# Nanobody edits against HypD

HypD from Rhodobacter capsulatus is a maturation factor that helps assemble the metal centre of [NiFe] hydrogenases. The site here was a mostly helical surface bordered by strands and loops, with a hydrophobic patch among many charged side chains.

Target sequence: MKFASEFRDPALAKGLLAEIARLADQIGATAEKPVHIMEICGGHTHSIFRYGLDKLIHPGIEFIHGPGCPVCVLPRARVDECIEIAGRPEVIFCTFGDAMRVPGSKLSLMQAKAAGADIRMVYSPLDALELARRNPGREVVFFGLGFETTTPSTALAIQQAAREGLANFSVFCNHITVPEPIRALLDDPYMRLDGFIGPGHVSMVIGIHPYDFIAEDYGKPLVVAGFEPTDLLQSVLMVLRQISQGRAAIENQYARVVPEHGNRVSLAAIADVYERRPSFEWRGLGEIDASGLRIRAAYRAHDAEEKFGVGYAGQRAAVEEAEGCACGAVMTGRMKPVACAQFGKGCTPEMPLGALMVSSEGACAAYWQYGGARAAE

Starting nanobody: EVQLVESGGRLVRTGGSLRLSCAASGFKFSWYGMGWFRQAPGKEREVVASINSRGKKTYHADFVKGRFTISRDNAKNTVYLQMNSLKPEDTAVYYCAKDYDATYEGAFNAWGQGTQVTVSS

Modelled complex:
């Protein structure tokens, strides 16, 4: 068995798999009537496919890839707005590298860079802040992309720019939140979710209590999980145990890292800099209430949407998804990546049609890399 | 636009009771934690009590524990503070606050104008 040679503790992994199988049988989970467990975080998606957990686990357990990959849910319209800003001759546009290949309406950021836009890959908002200090004649714009794992560092950069009076630094804010899209998915009458593997890194910031509504209102268990294969197996077991007992609670399998109440310093920075948008567009999911962040009026000088009159500060055009792209169906669990007609044909990691093929944490990209031969898996 | 409007503050005698209300609008009230803070003259603002979005988990500061009770009515978009066994030390302006998220120990980032509570000897 290959899984034993790739696990840190093979005996523990075998024991967990056996207990998972016993509980799945007790629940009556079968391949025809599976227990659906959504892993919210793209890091969990990556780990599941890398270690083949989806194939090693009982056939009555079905993993559903959730919306916890910020590149995967980046709308085409937002890419277009990034390109509009980056096309201005005074602008240095700073972005994380994995956003550069996300398709817009006509171009990606990578294609815009090749066409002459000054687009620079950075590893933190502090890199962009330093560029603004070194280039006082330029407008440095940081693309604020990511969930609560990344929102605190962007907030700190905005706070620092304000303290310094650094007028040429701004953020094009596309920061989003984890709990709100989960609520939207649970409200969808076509979604059949029995339990959740909660994000590890996001929960280091927000703690576990923002998920309480999942158990209290929807009666669904959620377990915040670490990223090692045994962390994931233990978390699946904890979800199944709750289901078998007819209970729903938020449990913390990753308590060695995730504090119950999150990071108070990070939460304070978030609350100081941002407010929630009334509604926000998610690629493949539509508009989700209170799920996007905007920069508060106190920091308006550092809000690129306001400074350049684009995005939600401008007039937004409707932008349809690429023809033949099934990202929404994959993200909602209605279709597996290999069932998409474009998978491995019109949509590859080198030439992505949709956002789920761009990031290694996207379901289509993970399946391409770790799911075996393109057509065989 | 988030709006929080406190009411019910008045003069009461030591040992008396008072109920504060906070009417909320401009957001999905049932999605967020709420809190009561107070500020006496010359003092820093301090948390009195907080409650999660569901109304099932609460926090009360040690100096009010057993005397004050926070509650909420999500159907009326209102959070309450029941204040019993009032002491002169409870004299302050009381502020309603909205948490950034659904918890009861989160980061509060929207505030009302406050309501004055005065406790006489």
């Amino acid at each position: 068995m290959k899984f034993a040679s790739e696990f840190r503790d093979p005996a523990l992994a075998k024991g967990l798999l056996a207990e998972i199988a016993r509980l799945a049988d007790q629940i009556g989970a079968t391949a025809e009537k599976p227990v659906h467990i959504m892993e919210i975080c793209g890091g969990h998606t990556h780990s599941i496919f890398r270690y083949g957990l989806d194939k090693l686990i009982h056939p009555g357990i079905e993993f559903i890839h959730g919306p916890g990959c910020p590149v995967c849910v980046l709308p085409r319209a937002r890419v277009d707005e990034c390109i509009e800003i980056a096309g201005r001759p005074e602008v240095i546009f700073c972005t994380f590298g994995d956003a550069m290949r996300v398709p817009g309406s006509k171009l990606s950021l990578m294609q815009a860079k090749a066409a002459g836009a000054d687009i620079r890959m950075v590893y933190s908002p502090l890199d962009a802040l330093e560029l603004a200090r070194r280039n006082p004649g330029r407008e440095v714009v940081f693309f604020g992309l990511g969930f609560e794992t990344t929102t605190p560092s962007t907030a700190l950069a905005i706070q620092q720019a304000a303290r310094e009076g650094l007028a040429n630094f701004s953020v094009f804010c596309n920061h989003i939140t984890v709990p709100e899209p989960i609520r939207a998915l649970l409200d969808d009458p076509y979604m059949r979710l029995d339990g959740f593997i909660g994000p590890g890194h996001v929960s280091m910031v927000i703690g576990i209590h923002p998920y309480d509504f999942i158990a209290e209102d929807y009666g669904k268990p959620l377990v915040v999980a670490g990223f090692e294969p045994t962390d994931l197996l233990q978390s699946v077991l904890m979800v199944l145990r709750q289901i078998s007992q007819g209970r729903a609670a938020i449990e913390n399998q990753y308590a060695r890292v995730v504090p119950e109440h999150g990071n108070r310093v990070s939460l304070a920075a978030i609350a100081d800099v941002y407010e929630r948008r009334p509604s926000f567009e998610w690629r493949g999911l539509g508009e989700i209430d209170a799920s996007g962040l905007r920069i508060r009026a106190a920091y308006r000088a550092h809000d690129a949407e306001e400074k350049f009159g684009v995005g939600y500060a401008g007039q937004r055009a409707a932008v349809e998804e690429a023809e033949g792209c099934a990202c929404g169906a994959v993200m909602t669990g209605r279709m597996k990546p290999v069932a998409c007609a474009q998978f491995g044909k019109g949509c590859t990691p080198e030439m992505p049609l949709g956002a789920l093929m761009v990031s290694s944490e996207g379901a289509c990209a993970a399946y391409w890399q770790y799911g075996g031969a393109r057509a065989a898996e | 636009e988030v709006q929080l409007v406190e009411s019910g503050g008045r003069l009461v005698r030591t040992g008396g009771s008072l109920r504060l209300s906070c009417a909320a609008s401009g957001f999905k009230f049932s999605w967020y934690g709420m809190g009561w803070f107070r500020q006496a003259p010359g003092k820093e603002r301090e948390v009195v009590a907080s409650i999660n979005s569901r109304g099932k988990k609460t926090y009360h500061a040690d100096f009010v524990k057993g005397r004050f009770t926070i509650s909420r009515d999500n159907a009326k978009n209102t959070v309450y503070l029941q204040m019993n066994s009032l002491k002169p030390e409870d004299t302050a302006v009381y502020y309603c606050a909205k948490d950034y998220d659904a918890t009861y120990e989160g980061a509060f980032n929207a505030w009302g104008q406050g309501t004055q509570v005065t406790v006489s000897s």

All structures and binding effects here were computed, not measured, and may be mistaken. Numbering is sequential along each chain, not an antibody scheme. Target residues are labelled HypD, and all others belong to the nanobody.

In the starting model, CDR1 placed K28 against HypD D289 and W31 across HypD E180, R183, D289 and A290. CDR2 offered basic side chains to HypD D212, E216 and D217, while CDR3 reached from HypD H209 to R296. This nanobody served as the first working design, meaning the best so far.

## CDR3 and the patch around HypD I270

Y100L/N109M underperformed the working design in silico by a wide margin. Y100 had rested against HypD I270, R276 and L293, while N109 had hydrogen-bonded to the backbone of HypD A271. Leucine lacks the broad ring and methionine lacks the amide, so either loss could have mattered. The model could not place this variant reliably.

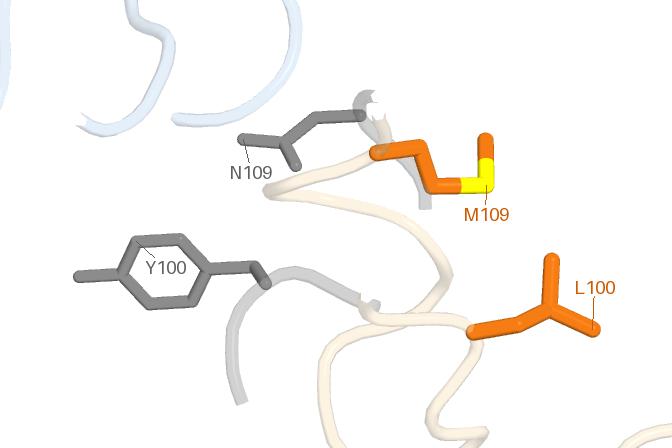
Y100L/N109M is shown with the old binder overlaid on the new pose, old side chains gray and new ones orange, with no target residue (otherwise blue) near enough to draw. These views use one predicted model apiece and draw its polar contacts as dashes; only those that persist from model to model count as bonds in the text.

Y100L/E105W also fell far behind in silico. Besides removing the same ring, it gave up E105's hydrogen bond to HypD H261 and salt bridge to HypD R264. No dependable pose emerged. The shared Y100L was a natural suspect, although it was never tested alone.

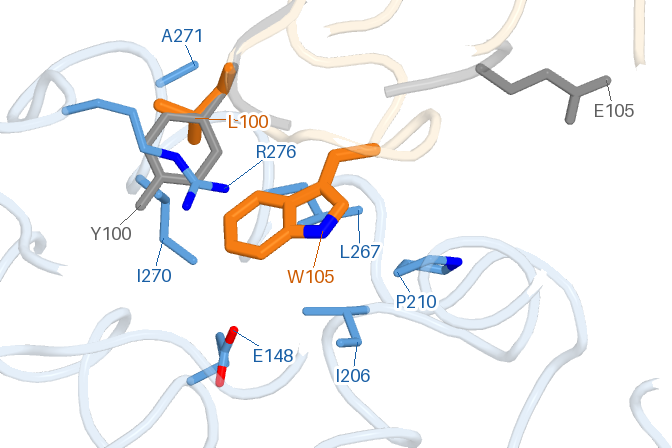
Y100L/E105W is overlaid on the old binder near HypD I206, P210, L267, I270 and R276.

Y100F/N109D outperformed the start in silico and became the working design. F100 kept tyrosine's packing and backbone hydrogen bond to HypD R276, and also reached HypD T177. D109 lost the hydrogen bond to HypD A271 but still lay against it, retaining a backbone hydrogen bond with HypD R296. A ring without a hydroxyl plausibly suited the largely nonpolar surroundings of position 100.

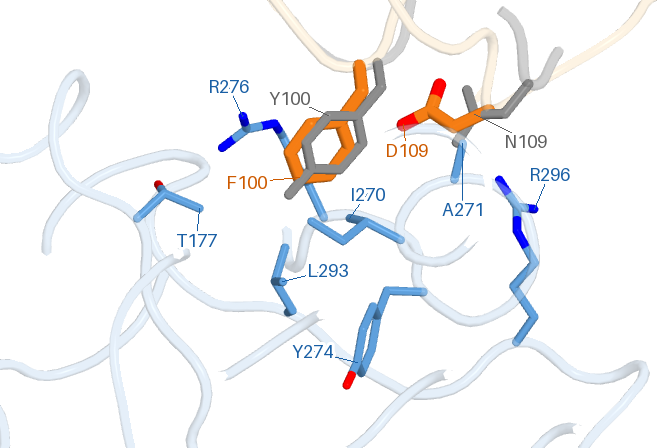
Y100F/N109D is shown with HypD T177, I270, A271, R276, L293 and R296.

The reversal F100Y strongly underperformed in silico. With the hydroxyl restored, the well-defined seat against HypD I270 gave way to an uncertain pose, so phenylalanine mattered in this background. Tyrosine had been accommodated alongside N109 at the start, however, which suggested that its cost depended on context.

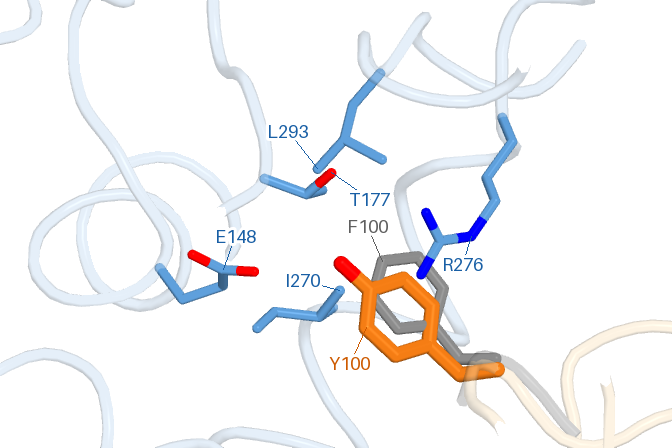
F100Y is shown among HypD E148, T177, I270, R276 and L293.

A102M ranked far below the working design in silico. Alanine had made no consistent target contact, yet methionine left the complex without a reliable arrangement. The loop may have needed a small residue there, for clearance or for its own shape.

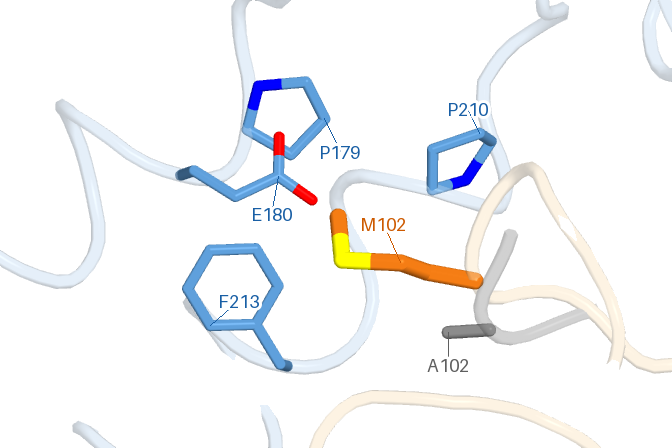
A102M is shown beside HypD P179, E180, P210 and F213.

## CDR2, CDR3 and the helix carrying HypD E216

R54K/D109N underperformed in silico. R54 had leaned on HypD E216 and formed a salt bridge with HypD D217, whereas lysine held neither, perhaps because it is shorter and lacks arginine's broad guanidinium group. N109 kept only the packing against HypD A271. The nanobody also shifted, bringing V47 and Y59 onto HypD R264 and separating K28 from HypD D289. Neither edit could be blamed individually.

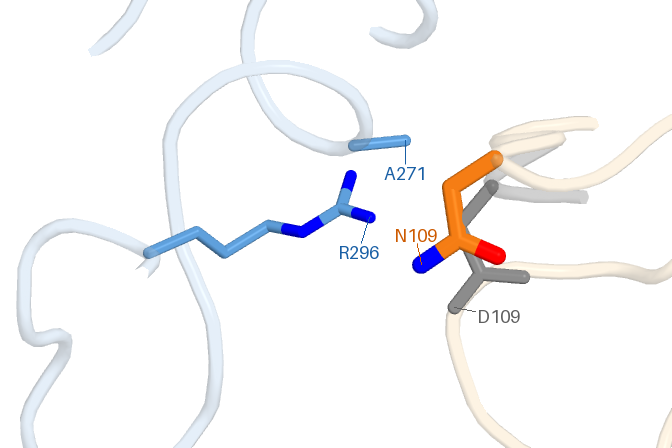
D109N is overlaid on the old binder beside HypD A271 and R296.

With A102W, the design underperformed heavily in silico. As with methionine, replacing an alanine that had no lasting contacts made the pose unreliable. Two chemically different large residues now pointed toward a size limit.

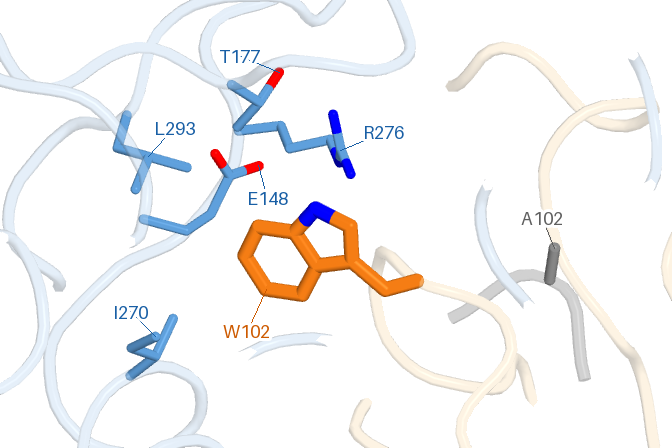
A102W is overlaid on the old binder near HypD E148, T177, I270, R276 and L293.

S53Y/D101R greatly outperformed the working design in silico, and both edits were carried forward. Serine had offered no stable contact, but Y53 lay against HypD F213 and D217 and hydrogen-bonded to HypD E216. Position 101 lost its salt bridge to HypD R276. In exchange, arginine stretched along HypD I206, P210 and L267 and hydrogen-bonded to the backbones of HypD I206 and H261. Each new side chain combined a nonpolar body with a polar tip, which probably suited this mixed surface, though their separate contributions remained unknown.

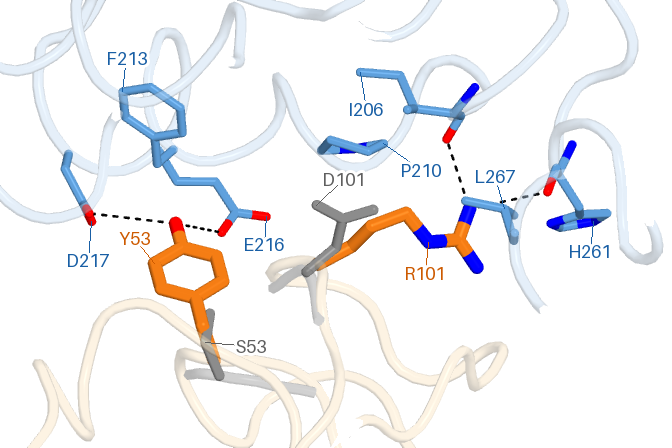
S53Y/D101R is shown with HypD I206, P210, F213, E216, D217, H261 and L267.

Y53H/A102W/D109M underperformed sharply in silico. It replaced the tyrosine on HypD F213 and the aspartate beside HypD A271, and yielded no trustworthy pose. A102W had already been damaging alone, so this design said little about the other two edits.

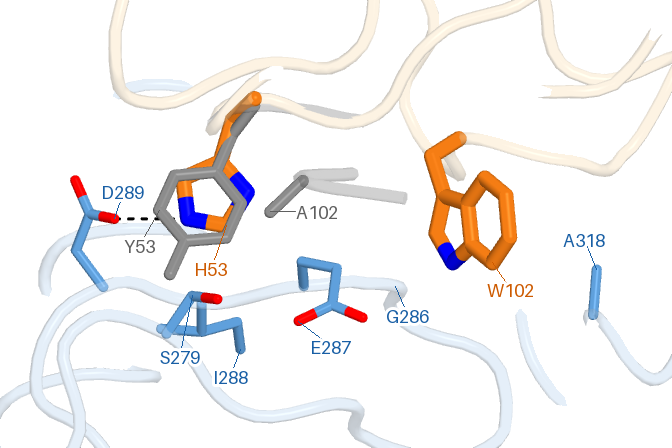
Y53H and A102W are overlaid on the old binder near HypD S279, G286, E287, I288 and D289.

## Contacts around HypD H209, E275 and D289

K56S/Y104W/A110Y outperformed the working design in silico and took its place. W104 settled against HypD H209, where tyrosine had made no regular contact. A110 had only grazed HypD R296, while Y110 packed against it and hydrogen-bonded to HypD E275. Position 56 went from no steady contact to brushing HypD E216. The added aromatic contacts were a plausible explanation, but no edit was isolated.

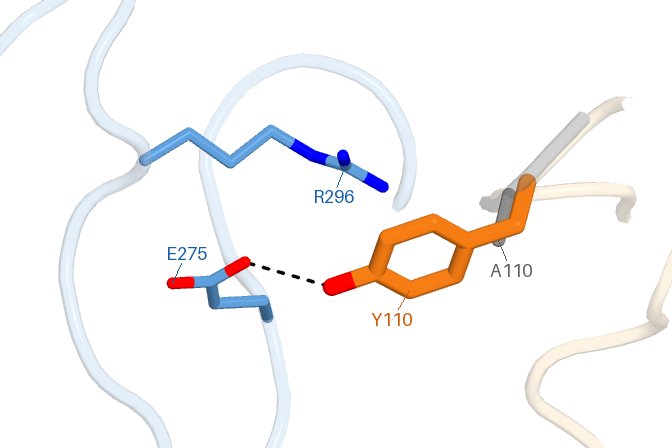
A110Y is shown with HypD E275 and R296.

A large drop in silico followed W31K/W104S/D109Q. The edits removed one indole from the patch around HypD R183 and another from HypD H209, and changed the residue beside HypD A271. Losing so much packing surface may explain why the model found no convincing placement.

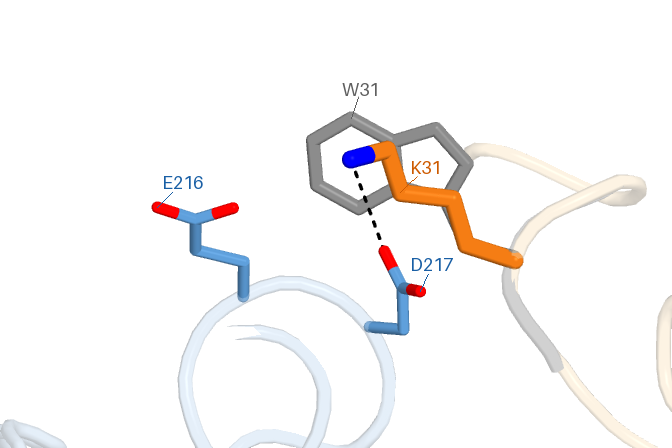
W31K is overlaid on the old binder near HypD E216 and D217.

K28D/S56K/Y110A substantially underperformed in silico. Position 28 exchanged its salt bridge with HypD D289 for one with HypD R183, and W31 left HypD D289 and A290 while gaining HypD F213. Neither K56 nor A110 held a contact, so the tyrosine's interactions with HypD E275 and R296 were gone. The new contacts apparently did not offset those losses.

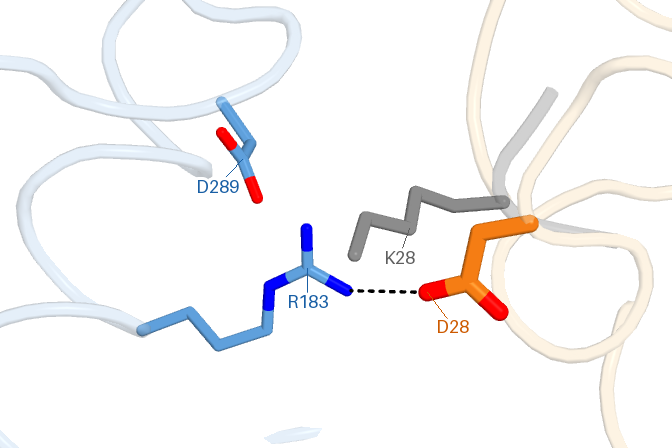
K28D is shown with HypD R183 and D289.

R54H/T103Q/Y110E likewise trailed far behind in silico. Histidine only skimmed HypD E216 and D217, where arginine had formed salt bridges. Q103 kept threonine's packing against HypD H209 and P210. E110 gained a salt bridge to HypD R296 but brought negative charge close to HypD E275. The contacts thus suggested trouble at positions 54 and 110, without clearing Q103.

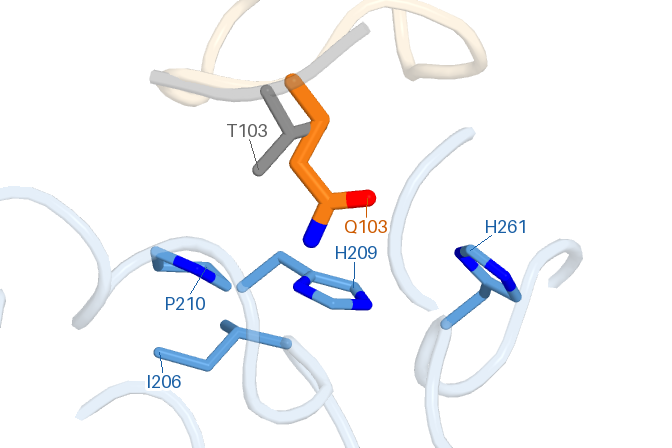
T103Q is shown among HypD I206, H209, P210 and H261.

## The surfaces facing nanobody positions 31 and 100

W31Q/F100M underperformed the working design in silico. Of tryptophan's broad footprint, glutamine retained only HypD R183. M100 preserved the backbone hydrogen bond to HypD R276 and packed against HypD L267, I270 and A271. A nonaromatic hydrophobe could therefore occupy this patch in the model, and the decline could have come from either edit.

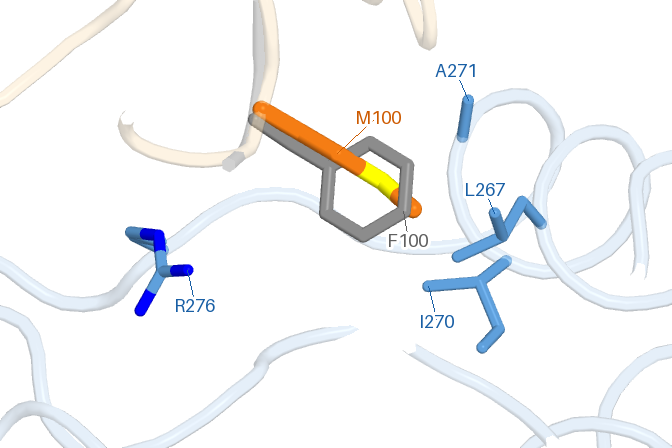
F100M is shown with HypD L267, I270, A271 and R276.

S56K/F100S/Y110A underperformed severely in silico. It removed the ring on HypD I270 along with the tyrosine spanning HypD E275 and R296, and the pose became uncertain. Serine was probably too small and polar for position 100, although the other two edits had also appeared in an earlier poor performer.

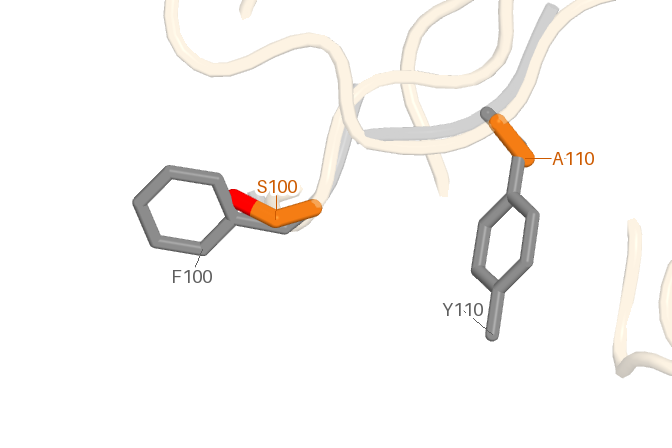
F100S and Y110A are overlaid on the old binder, with no target residue near enough to draw.

## The whole interface

The best design overall carried S53Y/K56S/Y100F/D101R/Y104W/N109D/A110Y. It far outperformed the start in silico, and its interface was predicted with confidence.

Final sequence: EVQLVESGGRLVRTGGSLRLSCAASGFKFSWYGMGWFRQAPGKEREVVASINYRGSKTYHADFVKGRFTISRDNAKNTVYLQMNSLKPEDTAVYYCAKDFRATWEGAFDYWGQGTQVTVSS

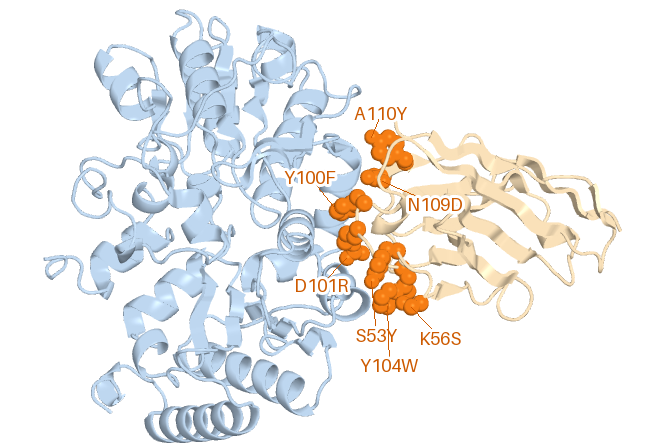
The final complex is shown with HypD pale blue, the nanobody pale orange and the side chains that differ from the start as orange spheres.

In CDR3, the predictions favored phenylalanine at 100 against HypD I270, a long arginine at 101 reaching backbone groups past HypD P210 and L267, and a small alanine at 102. Around these, they favored aromatics: W31 across HypD E180 and R183, Y53 on HypD F213, W104 on HypD H209 and Y110 on HypD R296. Basic K28 and R54 complemented HypD D289 and the HypD E216 and D217 pair, respectively.

The predictions disfavored bulk at 102 and tyrosine at 100 alongside D109, the only lessons backed by single edits. More tentatively, they argued against stripping the aromatic contacts, shortening R54, reversing the charge at 28, or placing an acid at 110 beside HypD E275.